Engineer: The target is a domain of the collagen alpha-1(XXI) chain, UniProt Q96P44: GFDILLGLDVNKKVKKRIQLSPKKIKGYEVTSKVDLSELTSNVFPEGLPPSYVFVSTQRFKVKKIWDLWRILTIDGRPQIAVTLNGVDKILLFTTTSVINGSQVVTFANPQVKTLFDEGWHQIRLLVTEQDVTLYIDDQQIENKPLHPVLGILINGQTQIGKYSGKEETVQFDVQKLRIYCDP

The starting nanobody, numbered sequentially rather than by an antibody scheme, is: EVQLVESGGGVVQPGGSLRLSCAASGFTFSDYYLYWYRQAAGIERELIASIYSGGSTNYVDSVKGRFTISRDNSENTMYLQMNSLRAEDTGLYYCARVEYTYTSGTYTYFDYWGQGTLVTVSS

Predicted structure:
Amino acid sequence: GFDILLGLDVNKKVKKRIQLSPKKIKGYEVTSKVDLSELTSNVFPEGLPPSYVFVSTQRFKVKKIWDLWRILTIDGRPQIAVTLNGVDKILLFTTTSVINGSQVVTFANPQVKTLFDEGWHQIRLLVTEQDVTLYIDDQQIENKPLHPVLGILINGQTQIGKYSGKEETVQFDVQKLRIYCDP
Amino acid sequence: EVQLVESGGGVVQPGGSLRLSCAASGFTFSDYYLYWYRQAAGIERELIASIYSGGSTNYVDSVKGRFTISRDNSENTMYLQMNSLRAEDTGLYYCARVEYTYTSGTYTYFDYWGQGTLVTVSS
């Protein structure tokens, strides 16, 4: 698996830590002055397979639209993104597509609104060649079809915690952000 | 009004150097990704380099090691230092700001371009 927090040097870039529970895993308090970006070739040197699992654990107060994780092309366009839309309280998953270069899957099930309650939540996205399934806090929420994907280009940036369309960093707390590629 | 103004183009012999500038106004410069593109006659514009607000840079292979992108946020100016120029580097060079948003299941892109500055590499 790939630890995106490690790949973006979050432990060096983010000074503030959070005690999460009596059994404890440390989290990171990301401030708006931190830049959590890295060359995709350094984080994912062989790209991503068409099937993988994305897992994150975060809490946030942000009411705007922001990308928890994104992989950009060299010209700044999203190839992969997990987007939290705080305006509508929905989750968007962006990936590549043979039909138009990209596709966006919208998860608007009412249970998705729990992500926006300012508490800690785990997001899991199970991505296959045919579909994507959203789990929140180990509960399966919704499965949606995907059009066939293209591979990703690795000559751009991988980033976490950015407002959509901008390089401005979102203030949020994160414990885990990982990709699992091996079935 | 978003404005991007390129300068520093000119005629140079192969192996020579030029430094291009892009002066920006009408937006918070430090909040945006910035790019250099070039366009040779009869060809689509091609990206050559990018720089993010944190200073990370990317280059296409054809310019890597020869060109250096940089930015000065206090002067709202981006630069492209071009060394070891070749005839194939001839073209009109543009700075750009690209913005996007989600609408109805797709991206909408908003591209802001300068007027371009001409670089000619010839003996």

Analyst: All structures and binding outcomes here are computed, not measured.

Engineer: What do Y33R in the binder's CDR1 and N58Y in its CDR2 do together?

Analyst: The variant is just as poor a predicted binder as the start, which remains the incumbent. Neither has a reliable pose, so there are no contacts to interpret.

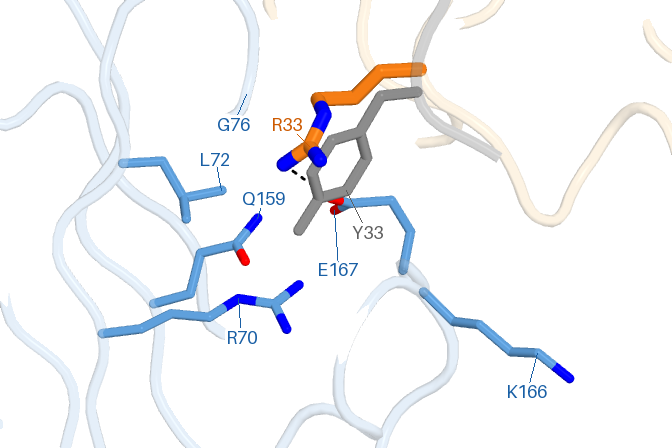
Y33R near target R70, K166 and E167, with the old side chain gray, the new one orange and target residues blue. In every panel, a dashed line is a polar contact in that particular model; some don't hold up in repeat predictions, and the text doesn't count them.

Engineer: What about Y52T in CDR2?

Analyst: By the score, it is equally poor. Trading the aromatic ring for a small polar side chain leaves the binder's placement unresolved, and the start is kept.

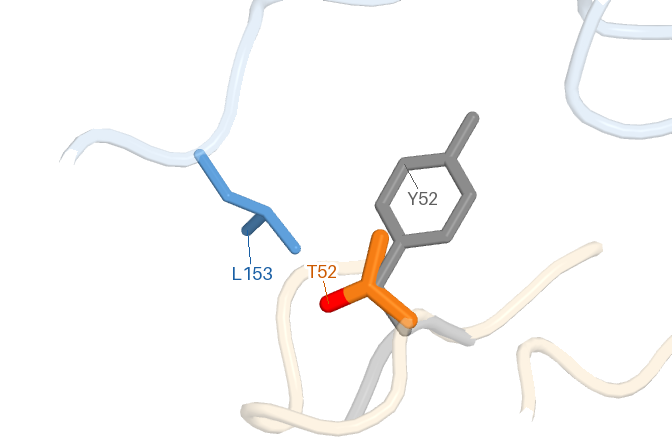
Y52T near target L153, with the old binder laid onto the new pose.

Engineer: And Y33R alone?

Analyst: This variant is more likely to bind, by the model, and becomes the incumbent. A credible pose emerges, with binder R33 lying against target E167 and forming a salt bridge to it, though also close to the positive charge of target R70. The first variant differs only by N58Y, so that substitution evidently cancels the benefit.

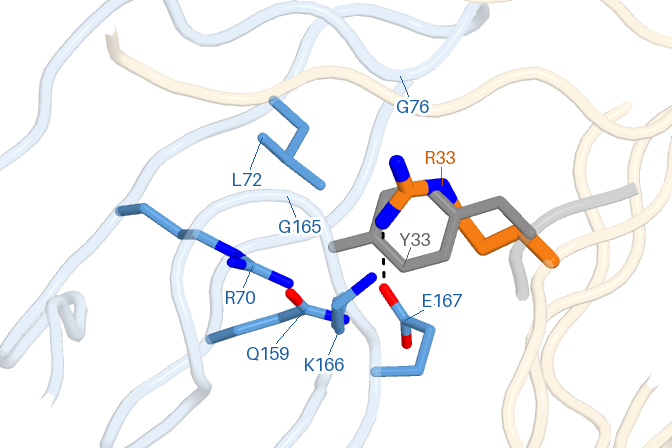
Y33R among target R70, L72, Q159 and E167.

Engineer: Suppose D31K, Y52L and Y107S come together, one in each CDR.

Analyst: The modelled interface deteriorates sharply, leaving no dependable pose, and the incumbent stays. In the incumbent, binder Y52 rests against target Q157 and E167, while binder Y107 covers target P78, T94 and V104 and hydrogen-bonds to T94. Removing both rings plausibly costs too much packing. Binder D31 sits near target E168, a like charge, so lysine looks reasonable there, but the three effects cannot be separated.

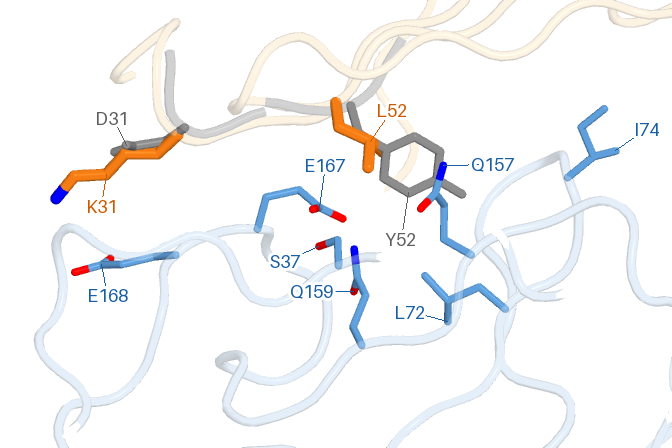
Y52L and D31K with target I74, Q157, E167 and E168.

Engineer: How does R33A fare alongside T101D and T108E in CDR3?

Analyst: It is a better predicted binder, and all three substitutions carry forward. Binder A33 gives up the salt bridge but still touches target E167, and no longer puts a positive charge beside target R70. Elsewhere, binder Y32 gains packing against target K166, binder S56 a hydrogen bond to target Q157, and binder D111 a salt bridge to target R77. Positions 101 and 108 make no lasting target contact before or after. Alanine may let the binder settle more snugly, though this variant does not isolate it.

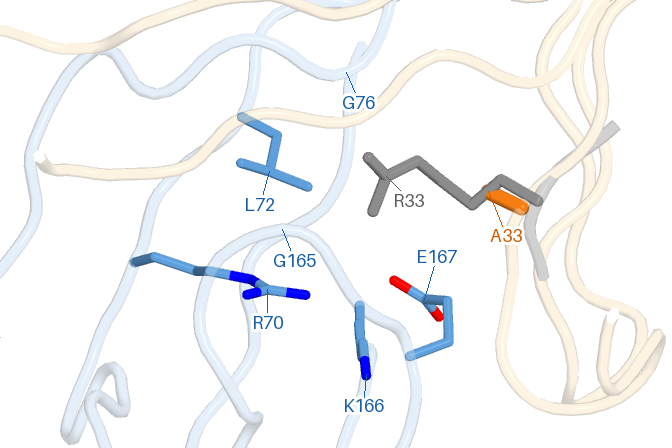
R33A with target R70, L72, K166 and E167.

Engineer: What comes of T103V and T106S in CDR3?

Analyst: The modelled interaction is essentially unchanged, and neither is kept. Both binder positions lack consistent target contact with either side chain, which may be why losing a hydroxyl at one and a methyl at the other matters little.

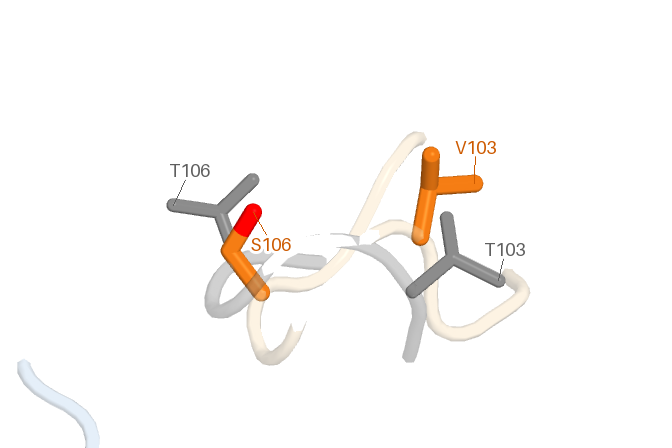
T103V and T106S, with no target residue close enough to draw.

Engineer: And that pair combined with Y102W?

Analyst: It is about level with the incumbent by the score, so nothing carries forward. Binder Y102 touches target L92, and the larger tryptophan also reaches target I65 and V104, while the other two positions stay out of steady contact. The broader hydrophobic contact brings no evident advantage.

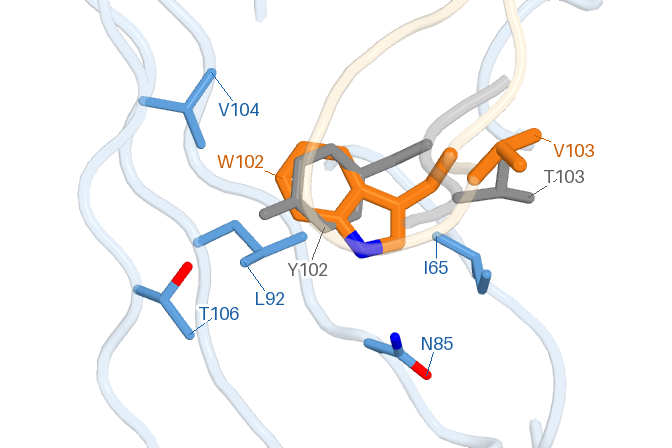
Y102W and T103V near target I65, L92 and V104.

Engineer: What happens with A33H, D101T and E108T?

Analyst: The variant is far less likely to bind, by the model, and is dropped. The pose becomes unreliable, so the packing of binder A33 against target E167 has no identifiable replacement. Since positions 101 and 108 have no steady target contacts to lose, the bulkier histidine is the main suspect.

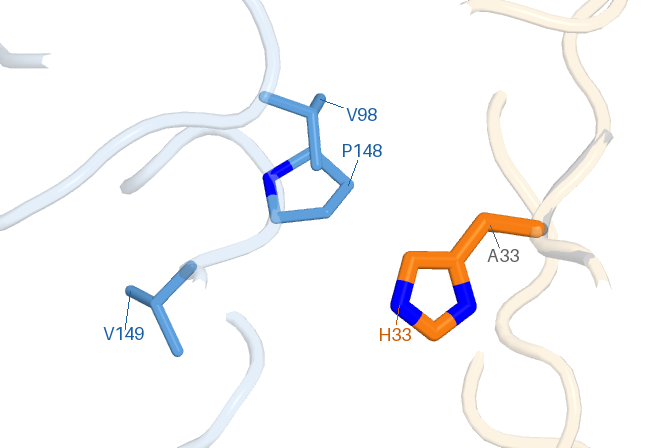
A33H near target V98, P148 and V149, with the old binder laid onto the new pose.

Engineer: And just D101T and E108T?

Analyst: The modelled interface improves, making this the incumbent. Neither restored threonine engages the target consistently, so contacts do not explain the gain. The comparison does isolate binder position 33: with everything else identical, alanine is superior to arginine by the score, and histidine is far inferior to alanine.

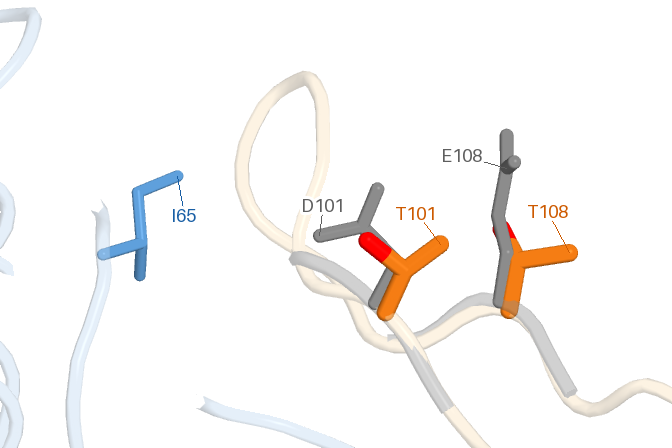
D101T and E108T with target I65.

Engineer: What does S56H do in CDR2?

Analyst: Predicted binding stays about the same, and serine is retained. Its hydrogen bond to target Q157 gives way to a histidine that lies against target S37, E38 and Q157 and bonds to the S37 backbone. Binder S53 and Y100 gain hydrogen bonds to target E167 and G165, respectively. However, binder N58 loses its bond to the target N155 backbone, and binder D111 its salt bridge to target R77. Gains and losses appear to offset each other.

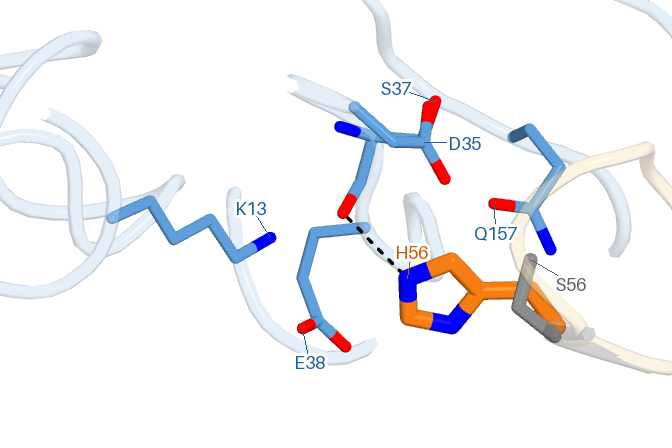
S56H beside target S37, E38 and Q157.

Engineer: Suppose S56H comes with A33S and G54S.

Analyst: This is a comparable predicted binder, so the incumbent holds. Binder S33 hydrogen-bonds to target Q157 and E167, suggesting that a small polar residue also fits there. Binder S54 only grazes target D35 and Q157, and binder H56 meets target L39. Binder Y32 gains contacts with target E167 and E168, but E167 loses its backbone hydrogen bond with binder D31 and its packing with binder Y52 and S53. The contacts shift without a net benefit.

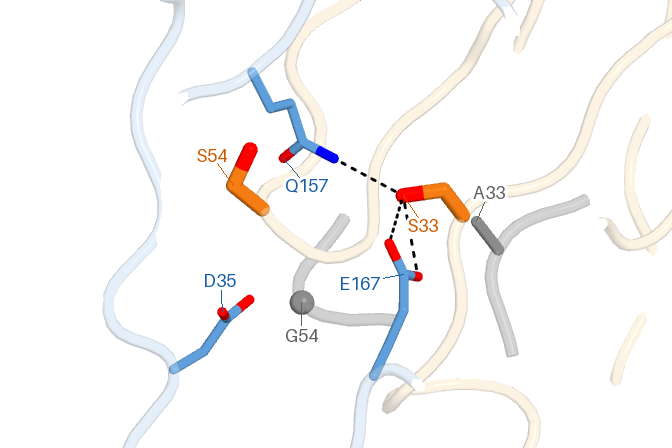
A33S and G54S with target D35, Q157 and E167.

Engineer: How about A33Y with N58Y?

Analyst: The modelled interaction gets much weaker, with no trustworthy pose, and both are discarded. In the incumbent, binder A33 sits against target E167, while binder N58 touches target I74 and hydrogen-bonds to the target N155 backbone. Tyrosine may be too bulky at either site. This variant cannot apportion the loss, but earlier comparisons count against both substitutions.

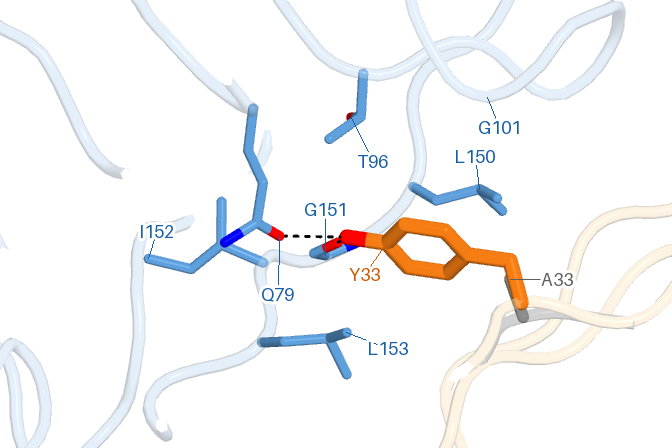
A33Y near target Q79, T96 and L153, with the old binder laid onto the new pose.

Engineer: What follows from S104G and G105S in CDR3?

Analyst: By the model, the variant is about as likely to bind, and it is not adopted. Binder G104 brushes target L92, where serine has no steady contact. Binder position 105 skims target V104 and, as serine, T106 too. Binder Y100 gains a backbone hydrogen bond with target G165, and binder Y102 packs against and bonds to target T83. These additions bring no clear gain, and the contacts do not show why.

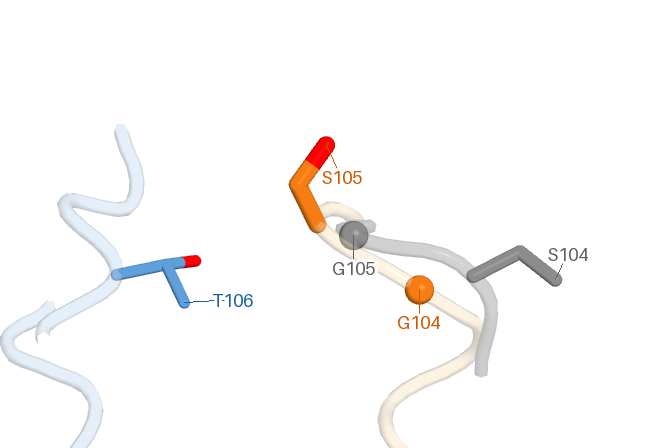
G105S and S104G near target T106.

Engineer: And G54S with S56H, leaving A33 in place?

Analyst: The modelled interface holds roughly steady, and the incumbent remains. Where binder G54 only grazes target D35, serine makes a backbone hydrogen bond to it and also bonds to target Q157. Binder H56 trades the S56 hydrogen bond for packing against target E38, L39 and Q157. Binder Y52 and S53 add hydrogen bonds to target I74 and E167, respectively. Such polar bonds may do little more than repay the cost of displacing water.

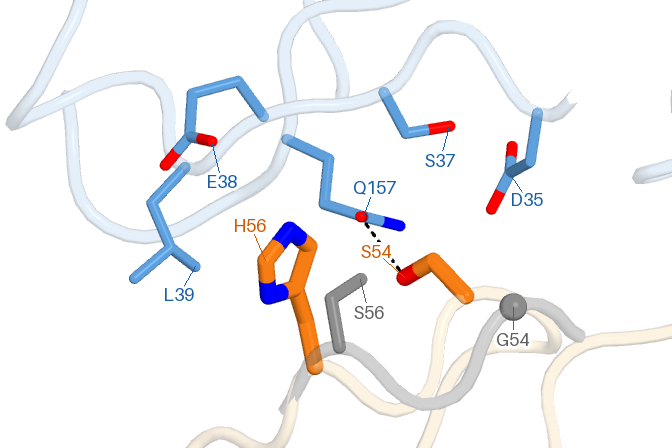
S56H and G54S with target D35, E38, L39 and Q157.

Engineer: Which design is best overall?

Analyst: The incumbent, whose only net substitution is Y33A: EVQLVESGGGVVQPGGSLRLSCAASGFTFSDYALYWYRQAAGIERELIASIYSGGSTNYVDSVKGRFTISRDNSENTMYLQMNSLRAEDTGLYYCARVEYTYTSGTYTYFDYWGQGTLVTVSS

It is a far better predicted binder than the start, and its modelled interface is moderately confident.

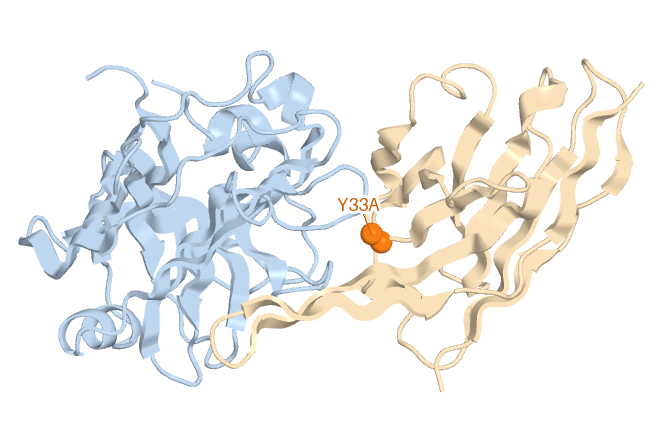
The whole final complex, with the target pale blue, the binder pale orange and the Y33A side chain as orange spheres.

Engineer: So what does this target want from a binder?

Analyst: The predictions favor a small residue at binder position 33, against target E167 and near target R70. Alanine suits it, serine appears tolerated, and arginine is less favored despite its salt bridge.

Tyrosines supply much of the surrounding interface. Binder Y32, Y35 and Y52 meet target K166, D75 and the Q157/E167 pair, respectively. In CDR3, Y100 hydrogen-bonds to target D67 and R70, Y102 and Y107 cover the target patch around L92, T94 and V104, and Y109 rests on target R77 and P78. The binder's acidic D111 pairs with target R77, while its framework L47 and compact, polar N58 both touch target I74. Most of these roles rest on modelled contacts rather than isolated substitutions.

The predictions disfavor histidine or tyrosine at binder position 33, tyrosine at 58, the acidic pair at 101 and 108, and the combination of D31K, Y52L and Y107S. The substitutions tried at 54, 56 and 102 through 106 are tolerated, but even those that add contacts leave predicted binding about the same.